# Fitting a helical minibinder to a bacterial lipocalin-like domain

This site poses a problem of mixed chemistry. The target, a bacterial lipocalin-like domain-containing protein, presents aromatic and aliphatic side chains on its strands, with charged and polar groups close by. A binder has to cover the greasy surface without leaving those groups buried and unpaired.

Target sequence: MRVSTLRRSFLGMWLPLLFTPTLGGSAQAASDARITGLWKLVSYEVEVRSTGKTIPVMGAHPAGFAYFTPEGRVFFNLTGEDRKPAVSDKERAALLDTMVSYTGRFTVTGNQWTAKLDAAWNPAWVGTEQTRSFEINGARLRVLTPWRVMPNWAEEGETRSIVTFERAADS

Starting binder, 63 residues: MKSDEIPEKAYELLMKNKEKNLSFREVVKMFKKKYGIKSEEDEIKLLGFLHLFWQNFVFLEPF

A model of the two together, with the target as the first chain:
């Protein structure tokens, strides 16, 4: 009587090429527990340097979140107040104007983060670098742009953005 | 004009004048002349929209 041999069709192909780990990625992600976590948007303001006046450019009740991962990625999804579903091309375009959405890998030096953007709703932002100052006081995060003159806003002089978040604990 | 039409009307005005190098003040003046602004709250909404428009599409600074 013939004993049938069980056929093994196991194709084990190993790629012997070892990829050198990229320095800094994981270590940078693990190095800043202060900013790590989920933050809920409270306000989005522009301050005029000469007068100290602030303008709530996303209205009184903006919505959205910032998320700084332990792995060294930041996500922003921020929307202004009083947005409605669009029914026309003009309304769709205007909706895009009242939001900020992007992600990128970030590092922290002192009280500044620098993000290299690799995905955004606006493709012109991809490949750019953003450096922002931040201040953490308890559960509050303030993110500040540098003072600068915006081209079409030049008559007002220098302005900066002040974006305020609250730590989004479990809810 | 209704307050919730401000973003669309501001966008339209900006696009019709895109070849002019208009300042914020000039755009606000044109908008008020063409549509009227009935309240301070509507003026603030217009200013916020103009700021975000230039930040997002002209100045190319995410914030």
């Amino acid at each position: 009587m013939r004993v049938s041999t069980l056929r093994r069709s196991f194709l084990g192909m190993w790629l012997p090429l070892l990829f050198t780990p990229t320095l800094g990625g994981s270590a940078q992600a693990a190095s800043d527990a202060r900013i790590t976590g989920l933050w809920k948007l409270v306000s989005y303001e522009v301050e005029v340097r000469s007068t100290g006046k602030t303008i709530p450019v996303m209205g009184a009740h903006p919505a959205g979140f910032a998320y700084f991962t332990p792995e060294g990625r930041v996500f922003f999804n921020l929307t202004g107040e009083d947005r409605k579903p669009a029914v026309s091309d003009k309304e769709r375009a205007a909706l895009l104007d009242t939001m900020v959405s992007y992600t990128g890998r970030f590092t922290v030096t002192g009280n500044q983060w620098t993000a290299k953007l690799d995905a955004a709703w606006n493709p012109a932002w991809v490949g750019t670098e953003q450096t922002r100052s931040f201040e953490i006081n308890g559960a509050r995060l303030r993110v500040l742009t540098p003072w600068r003159v915006m081209p079409n806003w030049a008559e007002e002089g220098e302005t900066r953005s002040i974006v305020t978040f609250e730590r989004a604990a479990d809810s | 004009m209704k307050s919730d039409e401000i973003p669309e009307k501001a966008y339209e005005l900006l696009m019709k004048n895109k070849e002019k190098n208009l300042s914020f003040r000039e755009v606000v003046k044109m908008f008020k002349k063409k549509y009227g602004i009935k309240s301070e709250e509507d003026e603030i909404k217009l200013l916020g929209f103009l700021h975000l428009f230039w930040q997002n599409f002209v100045f190319l600074e995410p914030f």

All structures here are modeled, and every effect on binding is an estimate that no experiment has tested. Each mutant is made from the working design, the best one so far, and compared with it. Swaps are always in the binder, and target residues are labeled as such.

## The C-terminal tail and the helix ends

Pro62 to Leu is predicted to weaken binding. In the binder's tail, proline nestles against target Tyr102, Trp125 and Gln130, whereas leucine only grazes target Trp125 and Arg132. Binder Asn56 also loses its hydrogen bond to the backbone of target Asp97. The rigid ring probably holds the tail in a shape that fits, and proline stays.

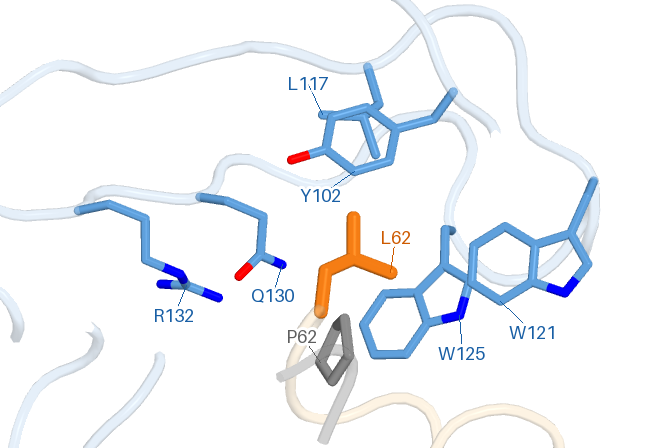
Pro62 to Leu near target Tyr102, Trp125, Gln130 and Arg132, with the old side chain gray, the new one orange and target residues blue. The close-ups each come from a single predicted structure, whose polar contacts are dashed; only those that persist from model to model count as bonds in the text.

Asn21 to Thr together with Phe57 to His is predicted to strengthen binding greatly. On helix 3, Phe57 lies against target Leu96, Asp97 and Trp121, while histidine concentrates on target Asp97 and hydrogen-bonds to it. A polar ring plausibly suits this acidic neighbor better. In the loop, Thr21 gives up a faint contact with target Asn152. Elsewhere, binder Ser23 and His51 gain hydrogen bonds to target Glu155 and Tyr44, respectively. Neither swap can be credited alone, and both enter the working design.

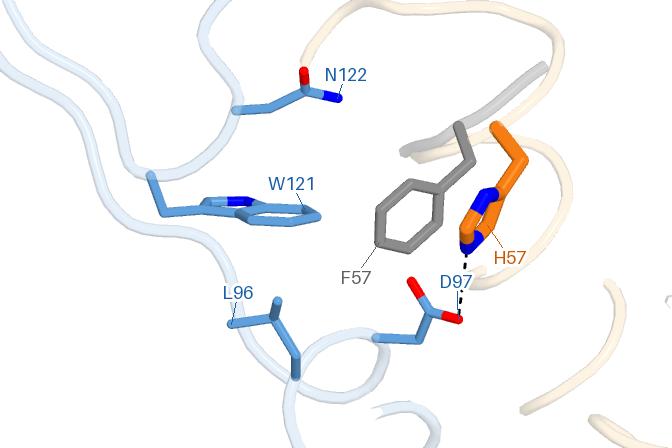
Phe57 to His beside target Leu96, Asp97 and Trp121.

Phe24 to Leu is computed to be favorable. This helix 2 position keeps its backbone hydrogen bond with target Asn152, while its side-chain contacts move from target Asn152 and Trp153 to target Trp153 and Glu156. Binder Trp54 now reaches target Trp153, although binder His51 loses a hydrogen bond there. The smaller side chain may let the helices settle more easily against this target loop. Leu24 is carried forward.

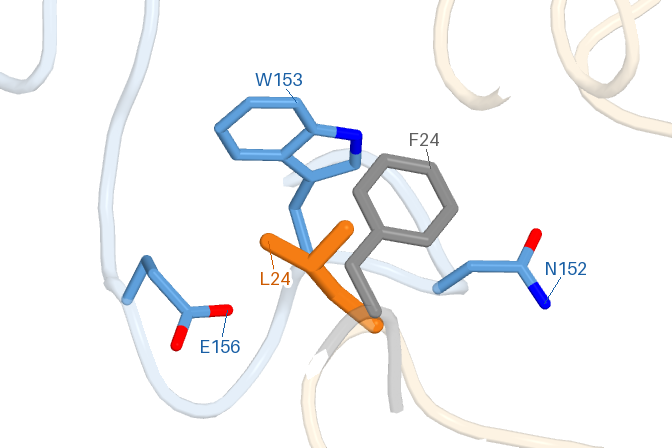
Phe24 to Leu with target Asn152, Trp153 and Glu156.

Asn56 to Leu is expected to hurt. On helix 3, the asparagine touches target Trp121 and Trp125 and hydrogen-bonds to target Asp97. Leucine keeps the tryptophan contacts and adds target Val100, but its side chain cannot form that bond. The extra nonpolar contact apparently does not cover the loss, so the swap is dropped.

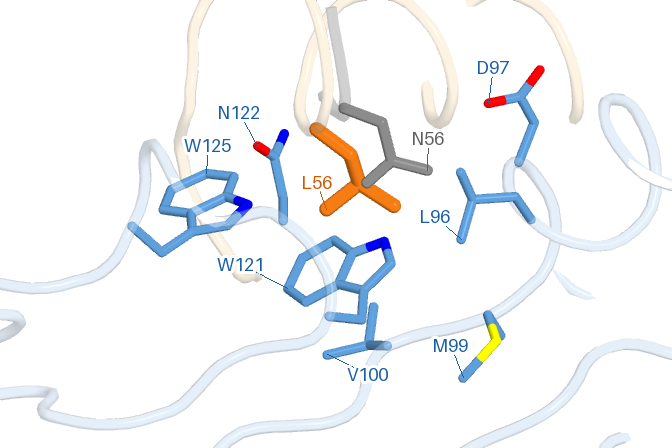
Asn56 to Leu among target Asp97, Val100, Trp121 and Trp125.

## The strand-lined pocket and its rim

The mutant combining His51 to Asn and Phe63 to Tyr ranks far lower. At the binder's tip, Phe63 fills a pocket formed by target Tyr44, Phe76, Leu78, Val100, Tyr102 and Val163. Tyrosine leaves that pocket and rests against target Trp125, perhaps because its hydroxyl is costly to bury. On helix 3, Asn51 lacks the histidine's hydrogen bond to target Tyr44 and its contact with target Val46. Either swap could account for the decline, and neither is kept.

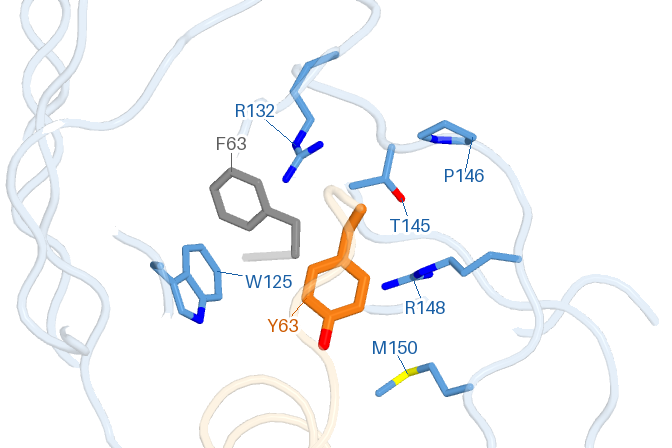
Phe63 to Tyr, with the old binder laid onto the new pose, near target Trp125, Arg132 and Arg148.

Pro7 to Phe with Ile44 to Phe is predicted to destabilize the complex severely. On helix 1, proline only brushes target Ala94, and its replacement meets target Thr98. On helix 3, Phe44 keeps the contact with target Pro56 and spreads onto target Lys53 and Ile55. Binder Ser3 gains a hydrogen bond to target Asp82, while binder Tyr11 loses touch with target Ala94. These changes are mostly gains and do not explain the result. Both swaps are discarded.

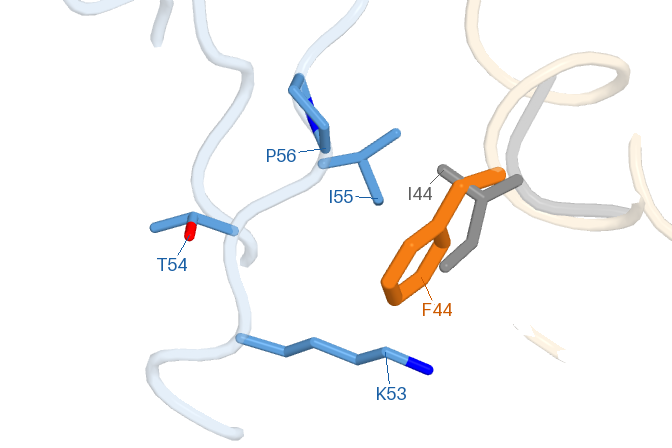
Ile44 to Phe alongside target Lys53, Ile55 and Pro56.

Leu52 to Trp paired with Phe59 to Asp is computed to be strongly unfavorable. Both sit on helix 3. Tryptophan retains leucine's contacts with target Tyr44, Val57 and Met58, reaches target Asp97 and Val100, and hydrogen-bonds to the backbone of target Val57. Aspartate abandons the patch that Phe59 covers, target Arg148, Met150 and Pro151. The binder also shifts on the target. Added bulk, lost nonpolar cover or both may be responsible, and the working design is unchanged.

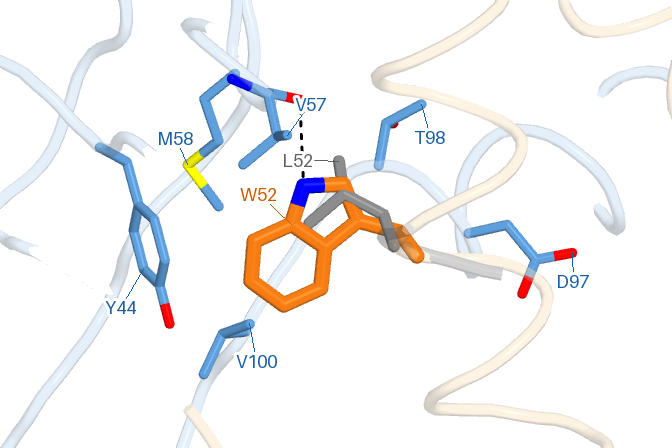
Leu52 to Trp among target Tyr44, Val57, Met58, Asp97 and Val100.

Gln55 to Leu leaves predicted binding about the same. The helix 3 glutamine hydrogen-bonds to target Tyr44, whereas leucine makes only glancing contact with target Tyr44, Trp125 and Met150. That bond seems dispensable, possibly because binder His51 also partners the same tyrosine. With no clear gain, Gln55 remains.

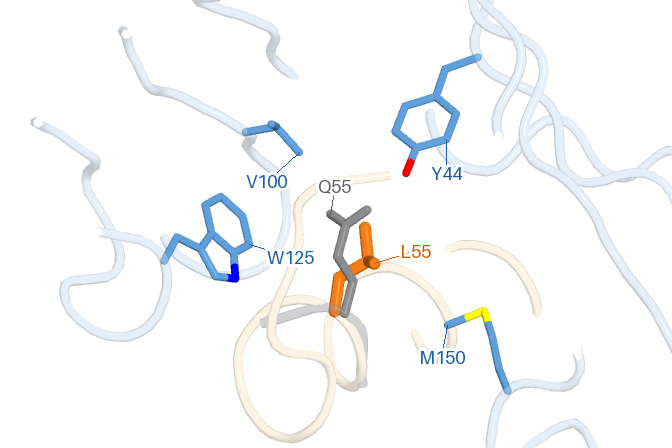
Gln55 to Leu near target Tyr44, Trp125 and Met150.

Tyr11 to Ile with Trp54 to Leu is predicted to weaken binding sharply. On helix 1, isoleucine keeps the contacts with target Ala93 and Ala94 and adds target Asp97. On helix 3, leucine stays against target Trp153 but trades target Asn152 for target Met150. The backbones of binder Leu22 and Leu24 also lose their hydrogen bonds to target Asn152. A loosened hold on this loop is a likely cause, though the pair does not separate the swaps. Neither is adopted.

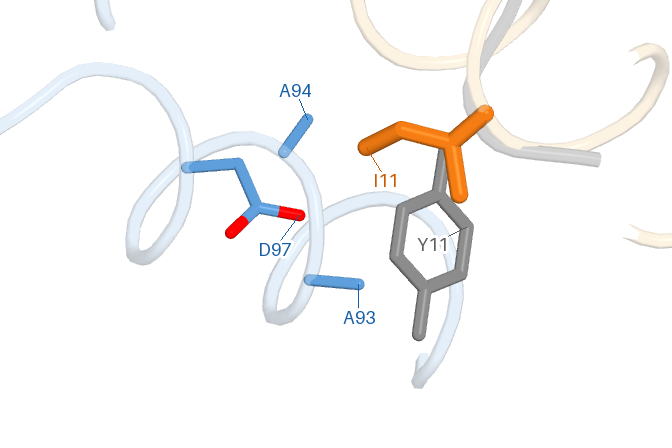
Tyr11 to Ile facing target Ala93, Ala94 and Asp97.

## Along helices 3 and 1

Asn56 to Thr ranks far lower. Threonine still touches target Trp121 and Trp125, and its backbone hydrogen-bonds to target Asn122 and Trp125, but the bond to target Asp97 disappears, as it does with leucine. Polarity alone appears insufficient. Threonine's shorter reach and its branching next to the backbone, often awkward in a helix, may add to the cost. Asparagine is retained.

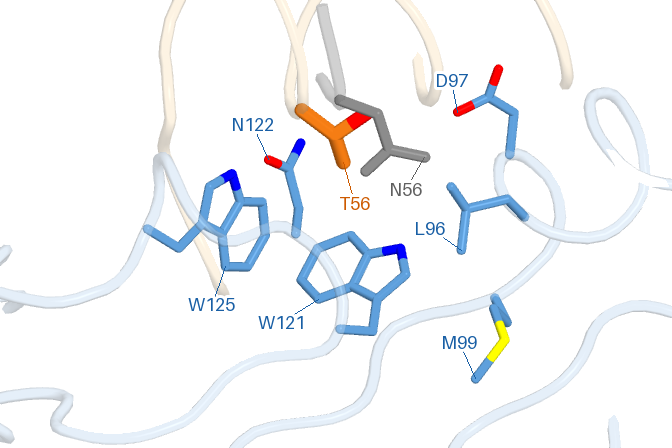
Asn56 to Thr with target Asp97, Trp121, Asn122 and Trp125.

Leu47 to Ile is predicted to stabilize the complex. Leucine touches target Ile55 alone, while isoleucine spans target Ile55 and Trp153. Further along helix 3, binder Phe49 gains contact with target Ala94 and binder His51 hydrogen-bonds to target Trp153. Moving a methyl group seems to improve the fit enough to offset a lost salt bridge between binder Arg25 and target Glu155, and a lost contact between binder Trp54 and target Trp153. Ile47 joins the working design.

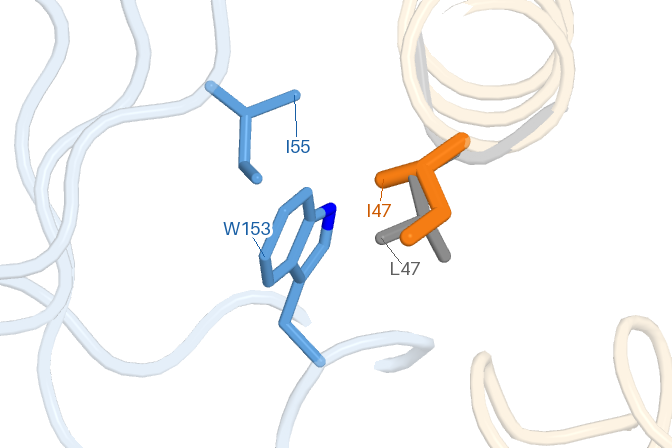
Leu47 to Ile beside target Ile55 and Trp153.

Asn56 to Phe is computed to be unfavorable. The ring spreads across target Tyr44, Met99, Val100, Trp121 and Trp125 but forfeits the side-chain hydrogen bonds to target Asp97 and Asn122. Leucine, threonine and phenylalanine all lose the bond to that aspartate, which suggests that a well-placed amide matters more here than covered surface. Asn56 stays.

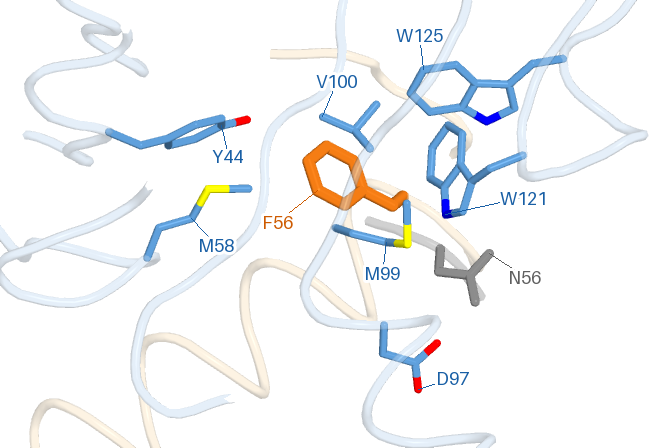
Asn56 to Phe among target Tyr44, Asp97, Val100, Trp121 and Trp125.

Tyr11 to Met is expected to hurt. Methionine lies against target Ala93 and Ala94 just as tyrosine does, so the local contacts offer no explanation. Farther away, binder His51 and Leu52 both lose interactions with target Tyr44. The broad ring on helix 1 may help position the rest of the binder, and it is kept.

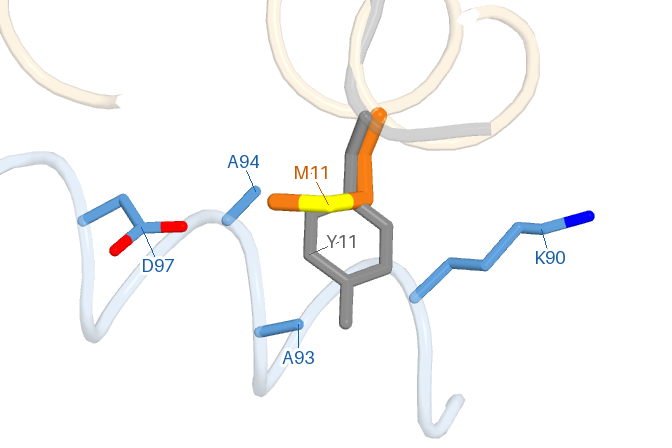
Tyr11 to Met near target Lys90, Ala93 and Ala94.

The Phe49 to Tyr mutant ranks lower. Either ring rests against target Ala94, Asp97 and Thr98, and the new hydroxyl adds a hydrogen bond to that aspartate. However, binder His51 and Leu52 again lose interactions with target Tyr44, and the backbone of binder Phe63 releases target Arg148. Accommodating the hydroxyl may nudge helix 3 away from a better fit. Phe49 remains.

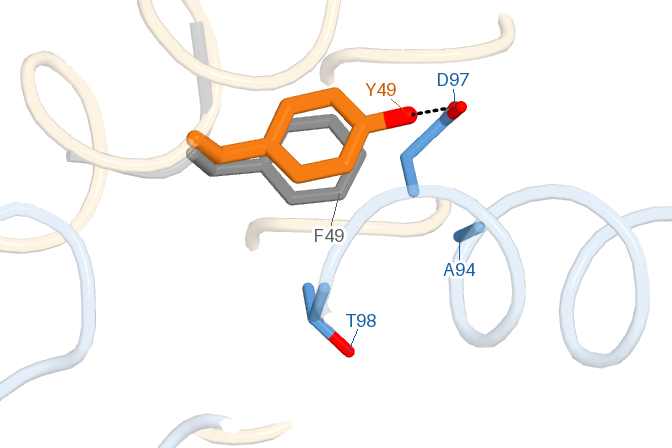
Phe49 to Tyr against target Ala94, Asp97 and Thr98.

Ile44 to Glu combined with Leu52 to Pro is predicted to destabilize the complex greatly. In the working design, Ile44 meets target Pro56, and Leu52 sits among target Tyr44, Val57, Met58 and Thr98. The mutant cannot be placed reliably on the target, so its contacts are unknown. Proline could disrupt helix 3, and glutamate puts charge at a nonpolar contact, but their shares cannot be separated. Both swaps are dropped.

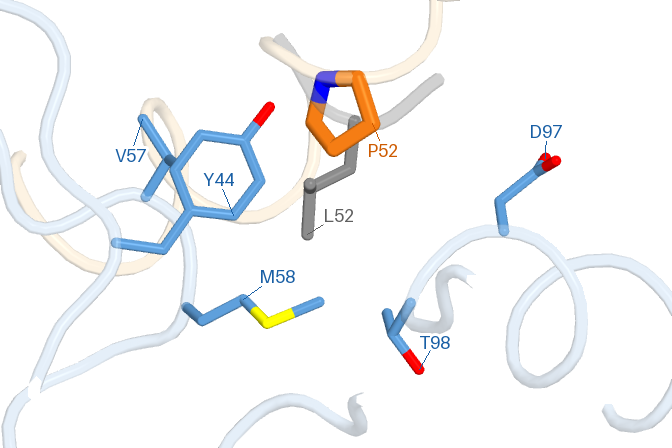
Leu52 to Pro, with the mutant laid onto the earlier design's pose, near target Tyr44, Val57, Met58 and Thr98.

## The target's Asn152 loop and nearby arginines

Trp54 to Ile is computed to be highly unfavorable. Tryptophan leans on target Asn152, while isoleucine touches target Pro151 instead. Binder Ser23 and Arg25 lose hydrogen bonds to target Glu155, and binder His51 loses its bond to target Tyr44. The large ring probably supports the binder's arrangement along this loop, a reading consistent with the earlier mutant containing Leu54. Tryptophan stays.

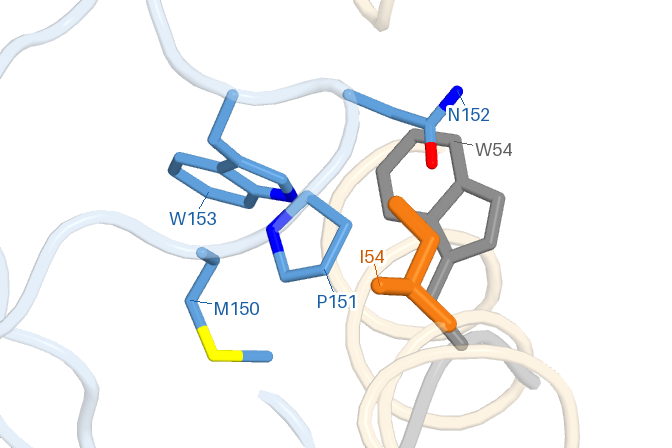
Trp54 to Ile beside target Pro151, Asn152 and Trp153.

Phe59 to Leu is computed to be roughly neutral. Phenylalanine covers target Met150 and Pro151, while leucine only skims target Arg148 and Met150. Close aromatic packing seems unnecessary here, although this does not show whether the earlier aspartate would be tolerated alone. The working design keeps Phe59.

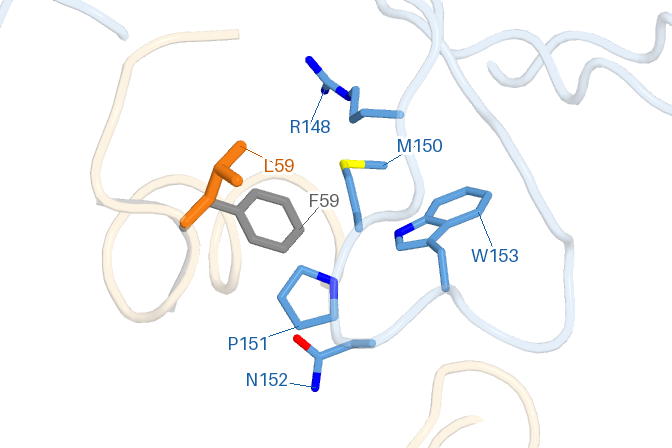
Phe59 to Leu near target Arg148, Met150 and Pro151.

Leu24 to Tyr is predicted to weaken binding substantially. Tyrosine preserves the backbone bond with target Asn152 and the contact with target Trp153, and adds a hydrogen bond to target Glu156. Yet binder Ile47 parts from target Ile55, and binder Arg25 and His51 lose hydrogen bonds to target Glu155 and Tyr44, respectively. Since phenylalanine also ranks below leucine here, aromatic bulk may disturb the neighboring contacts. Leu24 is retained.

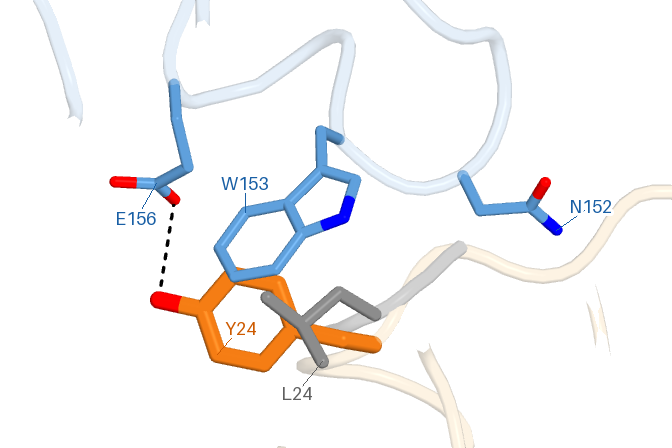
Leu24 to Tyr with target Asn152, Trp153 and Glu156.

Glu61 to Tyr is expected to hurt. Glutamate in the binder's tail forms a salt bridge with target Arg132, which tyrosine exchanges for a marginal contact with target Trp125. Binder Ser23 and Arg25 also lose hydrogen bonds to target Glu155. A negative charge appears more useful than a ring beside this arginine, and the swap is not kept.

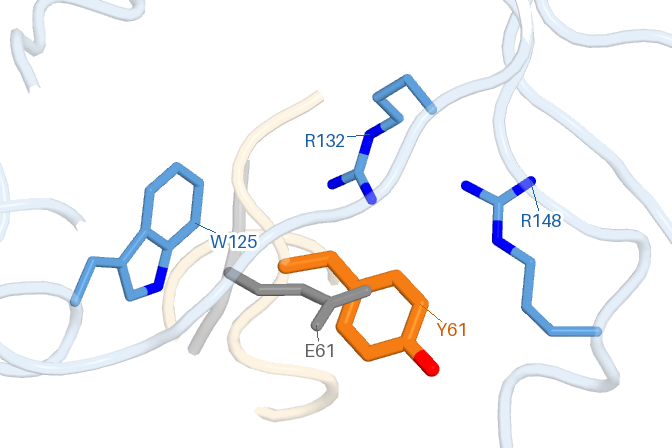
Glu61 to Tyr near target Trp125, Arg132 and Arg148.

## The interface as a whole

The best design overall carries Asn21 to Thr, Phe24 to Leu, Leu47 to Ile and Phe57 to His. It ranks far higher than the starting binder, and its interface is predicted with confidence.

Final binder: MKSDEIPEKAYELLMKNKEKTLSLREVVKMFKKKYGIKSEEDEIKLIGFLHLFWQNHVFLEPF

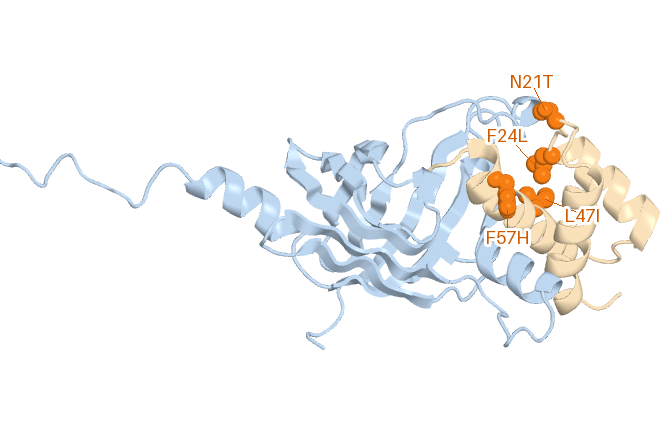
The whole final complex, with the target pale blue, the binder pale orange and the side chains that differ from the start as orange spheres.

The predictions favor a binder whose third helix and tail carry most of the interface. Phe63 occupies the target's hydrophobic pocket, with proline preferred just before it. Ile44 and Leu52 supply aliphatic contacts, although the evidence for them, as for Phe63 and His51, comes from paired swaps. Single swaps favor isoleucine at binder position 47, phenylalanine at 49 and tryptophan at 54, with tyrosine at 11 and a compact leucine at 24 on the other helices.

The favored polar side chains have specific partners. Binder Asn56 hydrogen-bonds to target Asp97, as does His57, whose predicted benefit is seen only alongside Thr21. Binder His51 bonds to target Tyr44, Glu61 pairs with target Arg132, and the backbone at binder positions 22 and 24 holds target Asn152. Binder positions 55 and 59 are more forgiving, and each accepts leucine.

The predictions argue against replacing the amide at binder position 56, putting an aromatic ring at 24, shrinking Trp54 or removing the charge at 61, and probably against proline within helix 3. On this target, an added hydrogen bond or a broader contact is not enough to predict stronger binding, so each swap is best judged together with what it costs elsewhere in the interface.